# Editing a minibinder against a putative quinol monooxygenase

The target is a putative quinol monooxygenase from Altererythrobacter.

Target sequence: MIIVMGYIGLPAAEQDKAMEAISALVSATRQEVGCISYSFARDLLDPDIVRISEEWASEDALKAHGQQPHMAEFGKVAATLGITARALNRYVAGDGVPI

Starting binder: GDPELDRLAELFAQILFNGPPDSEERQAVIRRAIRLLRERLRRVEESGSGADAAAEEARLARNLIAAYERLLETGEEAPAFAAARDFFRFVRSQ

Backbone model:
């Protein structure tokens, strides 16, 4: 399993403008083969941070995700947003165990 | 629209949201974006030096190329985000 985790810096005003595009991206991504989970979330204590969490069944699934049409559609919106920072990592992980 | 601009935006999104599994593949995506921007810049500069919009697009394209080159050399991402925002906002407003 592959975990992608981290955040982007995105001013709160840009988040509101991006909401329709984010919703479309998340909805389409959750339908992809090998997508276990996929989320963008507002940081409760820093309004200019969007937290990103993803779980993929394989490296191939994650690679295929980057080539999807909905990624390109989101890219058109994202390219015009005032993103200030990016801190995303991928991790190779075993199956999750409830805690 | 502008298929080349859409392709440039797609490459930007690949760099931001779905970084390649290794640095070689990521560098290839960045180099492809630079190559496409240089081709676009050449055509903009050949079309005429007197138009304000063409001059501004050329300036912003050079800034984005330089930011991507800096990303390749140092790994520093912030200049690329700023330069991409300015370039894409300008060209889409035309």
């Amino acid at each position: 399993m592959i975990i992608v985790m981290g955040y982007i810096g995105l001013p709160a005003a840009e988040q509101d403008k991006a909401m329709e595009a984010i919703s479309a991206l998340v909805s389409a991504t959750r339908q992809e083969v090998g997508c276990i989970s996929y989320s963008f979330a507002r940081d409760l204590l820093d309004p200019d941070i969007v937290r990103i969490s993803e779980e993929w069944a394989s490296e191939d699934a994650l690679k295929a995700h980057g080539q999807q049409p909905h990624m390109a559609e989101f890219g058109k919106v994202a390219a015009t947003l005032g993103i200030t920072a990016r801190a995303l990592n991928r991790y190779v992980a075993g199956d999750g165990v409830p805690i | 629209g502008d298929p080349e601009l859409d392709r440039l935006a797609e490459l930007f999104a690949q760099i931001l949201f779905n970084g390649p599994p290794d640095s070689e593949e990521r560098q290839a995506v960045i180099r492809r974006a630079i190559r496409l921007l240089r081709e676009r810049l050449r055509r903009v500069e050949e079309s005429g030096s007197g138009a304000d919009a063409a001059a501004e697009e050329a300036r912003l394209a050079r800034n984005l190329i330089a930011a991507y080159e800096r990303l390749l050399e140092t790994g520093e991402e912030a200049p690329a985000f700023a330069a991409a925002r300015d370039f894409f906002r300008f060209v889409r407003s035309q």

Every structure and every effect on binding here comes from a computer model, not from an experiment.

## 1. R92→H

Binder R92, on helix 4, lies against target K76 and T80. With histidine in its place, predicted binding is essentially unchanged. H92 only grazes T80, so the arginine's contacts seem to add little at this stage. The starting binder remains the working design.

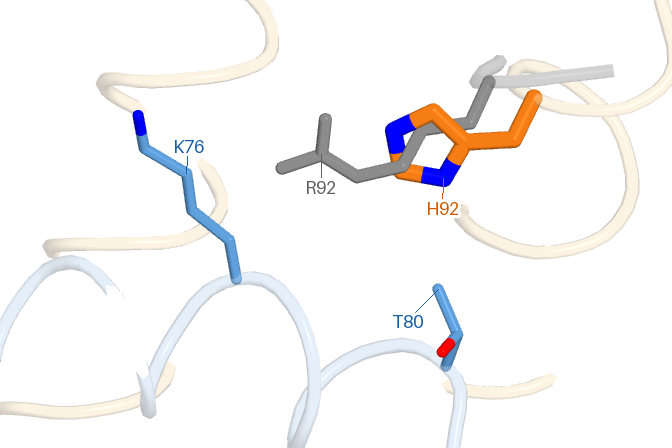
R92→H beside target K76 and T80, with the old side chain in gray, the new one in orange and target residues in blue. Throughout, dashed lines are the polar contacts of just the one model drawn; a bond that most other predictions lack is treated as absent in the text.

## 2. R92→D

The same arginine, resting on target K76 and T80, now becomes an aspartate. The mutant is predicted to bind about as well as before and is not kept. D92 just brushes K76, with no salt bridge despite their opposite charges. Binder R85 gains a backbone hydrogen bond with target A79 and contact with T80, which may offset the loss.

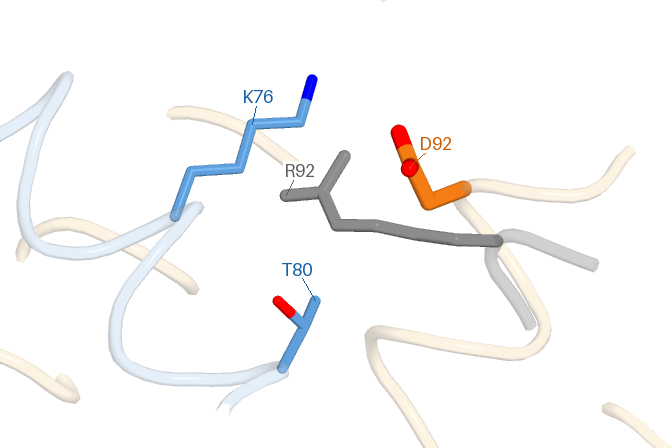
R92→D with target K76 and T80.

## 3. R85→I

Binder R85, also on helix 4, sits against target G82. Isoleucine here is predicted to diminish binding, so the edit is dropped. I85 touches both G82 and I83, but binder F81 loses I83 and binder R89 loses its salt bridge to target E14. A branched hydrophobic group may disturb how its neighbors meet this target loop.

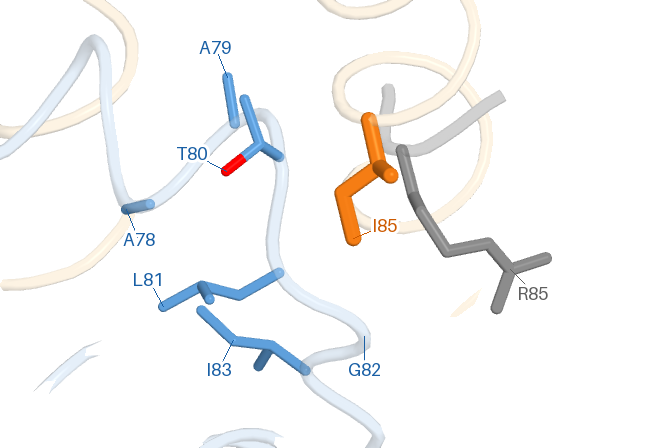
R85→I next to target residues A78 through I83.

## 4. D6→Y, A9→N and F81→D

On binder helix 1, D6 and A9 both touch target K76, D6 through a salt bridge. Binder F81, on helix 4, covers target I83, A85 and R86. With all three replaced, the binder is far less likely to bind, by the model, and the mutant is discarded.

The model cannot place it reliably, so there are no new contacts to interpret. Losing a charge pair and putting an acid on a largely hydrophobic patch could both hurt, but their effects cannot be separated.

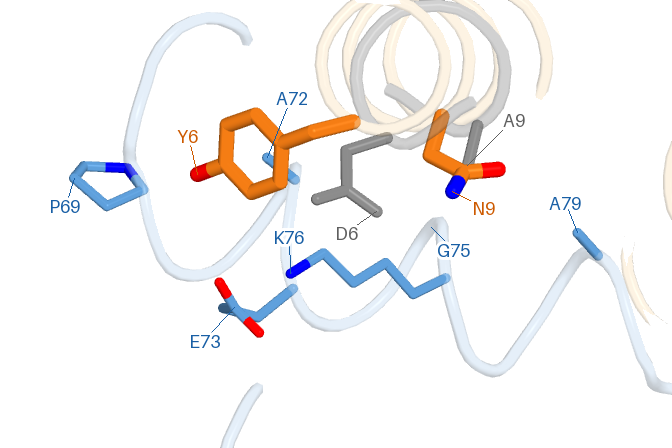
D6→Y and A9→N near target A72, G75, K76 and A79.

## 5. A84→S

Binder A84, on helix 4, makes only marginal contact with target A79. Serine is predicted to stabilize the complex greatly, and this mutant becomes the working design.

The new hydroxyl hydrogen-bonds to the backbone of A79, while target A78 trades contact with binder F17 for binder F12. A79 lies near the end of a target helix, where backbone carbonyls often lack partners. Serine probably supplies one while adding hardly any bulk.

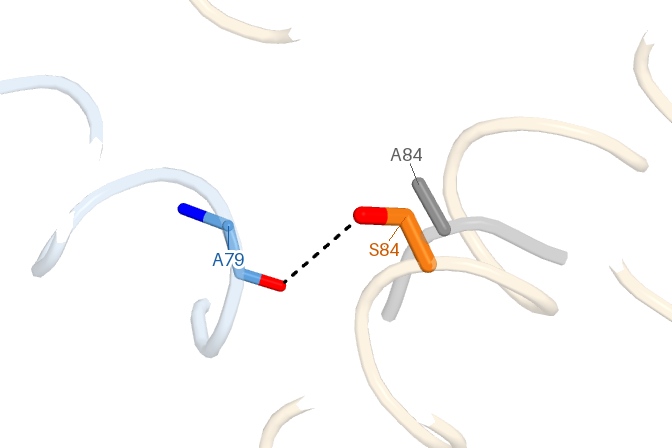
A84→S and target A79.

## 6. R92→H

In the working design, binder R92 still lies on target K76 and T80 and also hydrogen-bonds to the K76 backbone. The mutant with histidine here is predicted to bind worse and is set aside.

H92 scarcely reaches T80, and binder L16 loses its packing against target I83 and R86. The same edit was neutral in mutant 1, so the arginine likely matters more once it makes that backbone bond.

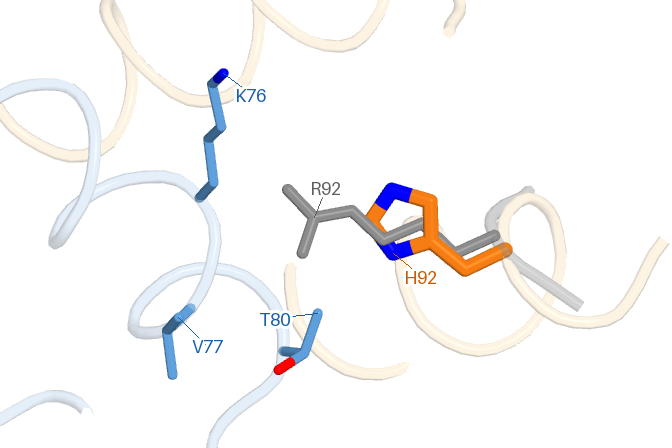
R92→H with target K76, V77 and T80.

## 7. L16→D

Binder L16, on helix 1, nestles against target I83 and R86 and makes a backbone hydrogen bond to R86. On changing it to aspartate, predicted binding is sharply reduced, and the leucine stays.

D16 finds no lasting partner and the binder shifts, pulling its A9 off target K76 and its E10 off A72. An acid might look like a match for R86, but this spot seems to need a nonpolar surface against the arginine's long side chain.

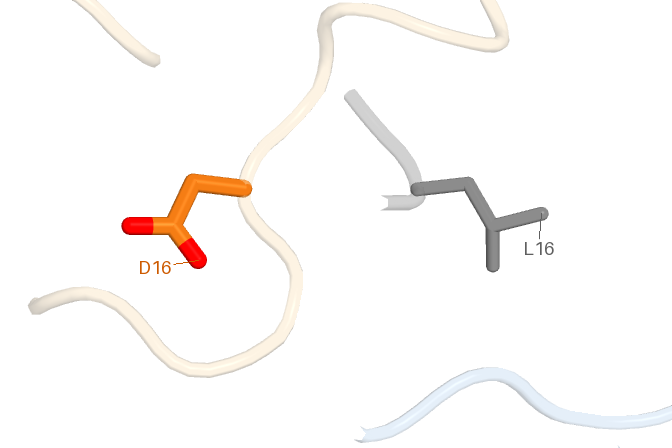
L16→D, with the old binder superimposed on the new pose and no target residue near enough to draw.

## 8. F81→K

The ring of binder F81 spans target I83, A85 and R86. Lysine in its place is predicted to destabilize the complex severely, so it is not adopted.

K81 retains only I83, and the hydrogen bond from binder S84 to target A79 disappears. A thin, flexible chain probably cannot cover the patch as a ring does, and its positive charge is a poor neighbor for R86.

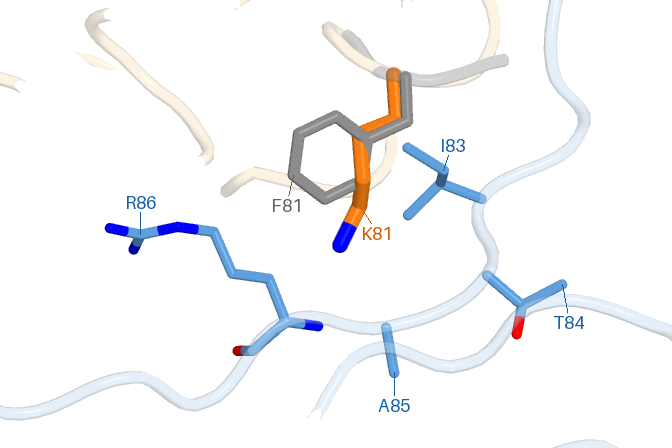
F81→K facing target I83, T84, A85 and R86.

## 9. L16→F

Binder L16, which contacts target I83 and R86, now becomes phenylalanine. The edit is predicted to boost binding and joins S84 in the working design.

F16 keeps the packing and backbone bond with R86, while neighboring binder F17 picks up target I83 and A78. Aromatic rings pair well with arginine, and this one may also help seat F17. Together with the aspartate result, that suggests a preference for a large nonpolar group.

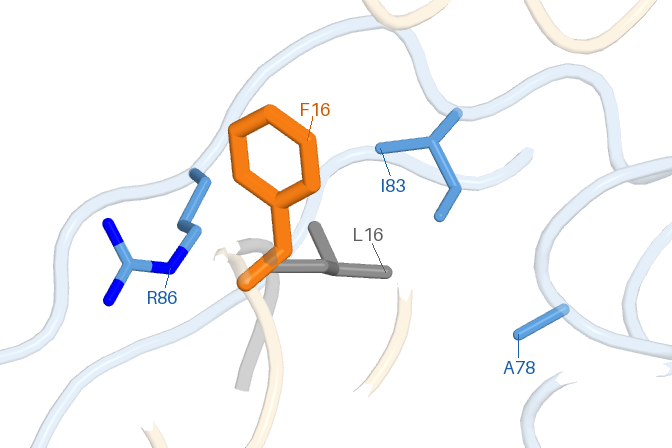
L16→F with target A78, I83 and R86.

## 10. P20→H

Binder P20 sits in the loop after helix 1 and has no consistent contact with the target. Histidine leaves predicted binding about the same, so the proline stays. H20 merely skims target R90, and binder F17 loses A78. The position is probably too peripheral to contribute much.

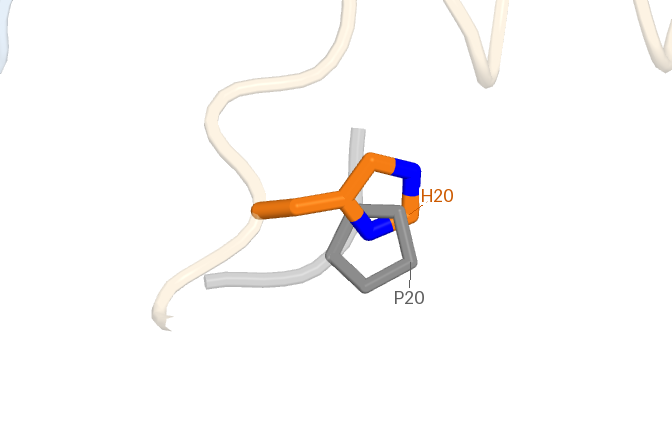
P20→H, with no target residue close enough to show.

## 11. F12→A

Binder F12, on helix 1, rests on target A78, A79 and I83. Trimmed to alanine, it gives a mutant that is predicted to bind much worse and is rejected.

A12 no longer holds any target contact, and binder A9 and F16 lose their packing on target K76 and R86, respectively. New hydrogen bonds to target E54 and R90 do not compensate. The ring likely fills a hydrophobic gap that a methyl group leaves empty.

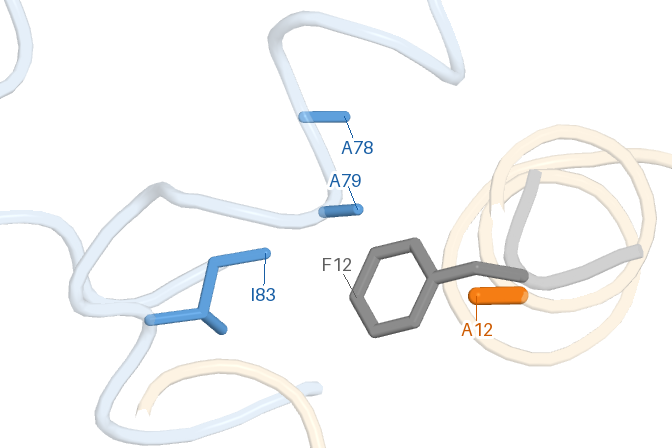
F12→A opposite target A78, A79 and I83.

## 12. F17→H

Binder F17, on helix 1, reaches into a pocket formed by target I8, F40, F74, A78 and I83. Histidine is predicted to diminish binding drastically, and the working design keeps F17.

H17 gives up the whole pocket and only grazes target M71. Histidine is aromatic too, but its smaller, polar ring is probably costly to bury where no side chain can hydrogen-bond with it.

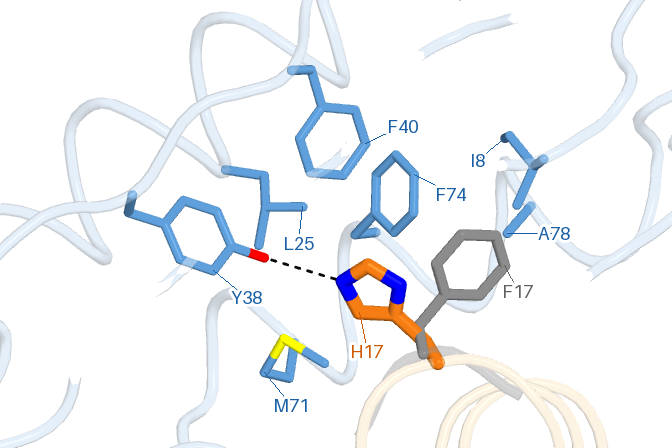
F17→H with nearby target residues including I8, F40, M71, F74 and A78.

## 13. A9→E

Binder A9 sits against target K76. A glutamate here makes the binder less likely to bind, by the model, and is not carried forward.

E9 touches K76 and A79 but forms no salt bridge. Binder R92 meanwhile loses its bond to the K76 backbone and its packing on T80. The larger side chain may crowd a spot where helices 1 and 4 both approach the target.

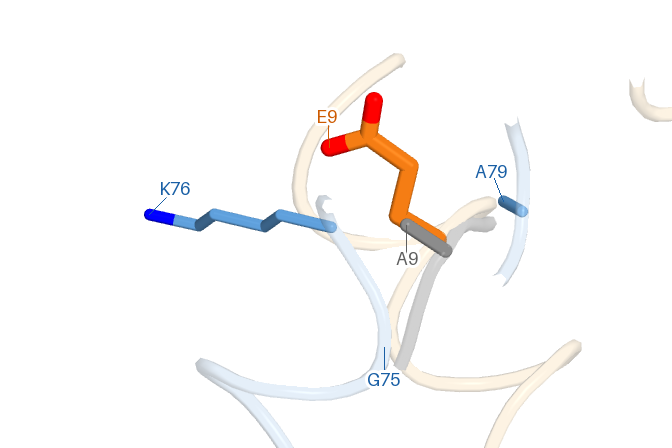
A9→E near target G75, K76 and A79.

## 14. E10→N, A13→Q and N18→S

These edits all fall on binder helix 1. E10 touches target A72, A13 touches M71, and N18 lies on H65 and G66 while hydrogen-bonding to the L62 backbone. Predicted binding is improved, and all three enter the working design.

N10 stays on A72. Q13 keeps M71, adds G75 and hydrogen-bonds to the G66 backbone, while S18 gives up the L62 bond and makes only light contacts. The glutamine's longer reach is a plausible source of the gain, but no edit here is tested alone.

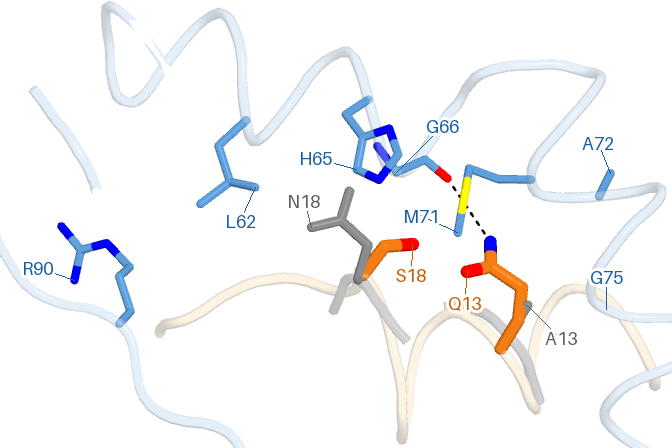
A13→Q and N18→S among target L62, H65, G66, M71 and G75.

## 15. R26→N, R85→L and R89→Q

Binder R26, on helix 2, is close to the like-charged target R86. In the working design, R85 lies on target T80 and L81 and shares a backbone hydrogen bond with A79. Binder R89 forms a salt bridge with target E14 and bonds to the T80 backbone, though it also sits near K17. Replacing all three arginines is predicted to destabilize the complex badly, so they stay.

N26 has no stable contact, L85 moves onto I83, and Q89 bonds to the L81 backbone instead. Binder F12 and F17 both lose I83. Any relief from charge repulsion seems outweighed by lost contacts, though no single edit can be blamed.

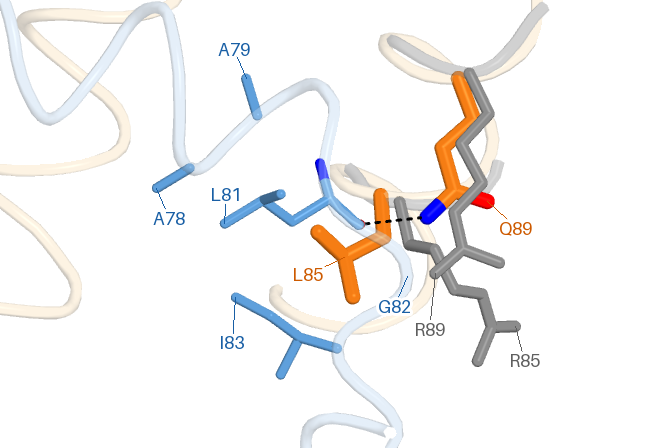
R85→L and R89→Q near target A79, L81, G82 and I83, with the old binder overlaid on the new pose.

## 16. F16→I, R85→L and R92→H

Binder F16 rests on target R86, R85 on T80 and L81, and R92 on K76 and T80, each with a hydrogen bond involving backbone. The triple mutant is predicted to bind far worse and is dropped.

I16 preserves the R86 contacts. L85 still covers T80 and L81 and adds G82, but lacks the A79 bond, and H92 keeps only T80. Binder Q13 also loses its bond to target G66. The missing hydrogen bonds may explain the decline, but these edits are again inseparable.

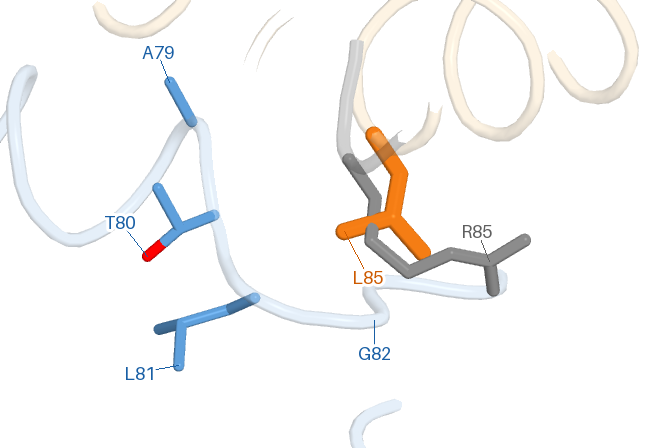
R85→L with target A79, T80, L81 and G82.

## What this target wants from a binder

The best design is mutant 14, which carries E10→N, A13→Q, L16→F, N18→S and A84→S. It is predicted to bind far better than the starting binder, with a confidently modelled interface.

Final binder: GDPELDRLANLFQQIFFSGPPDSEERQAVIRRAIRLLRERLRRVEESGSGADAAAEEARLARNLIAAYERLLETGEEAPAFAASRDFFRFVRSQ

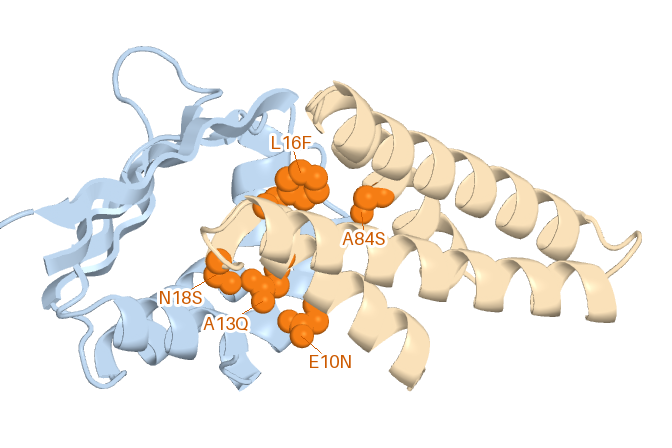
The final complex, with the target in pale blue, the binder in pale orange and the changed side chains as orange spheres.

The predictions favor a core of phenylalanines on the binder: F17 in the pocket by target I8, F74 and I83, F12 over A78, A79 and I83, F81 across I83, A85 and R86, and F16 against R86. Charged residues at 16 or 81, a polar ring at 17 and a tiny side chain at 12 all carry large predicted costs.

Around that core, the model favors polar groups that reach the target's backbone. The clearest case is binder S84 bonding to target A79, followed by R92 bonding to K76 once S84 is present. Binder Q13, bonding to G66, fits the pattern, although it is supported only alongside N10 and S18.

The binder's salt bridges, D6 to target K76, E77 to R86 and R89 to E14, persist in the final model, but none is tested alone. The predictions favor keeping alanine at binder position 9 and arginine at 85, where every mutant with a hydrophobic replacement fares worse. They give no support to adding an acid just because a target lysine or arginine is nearby.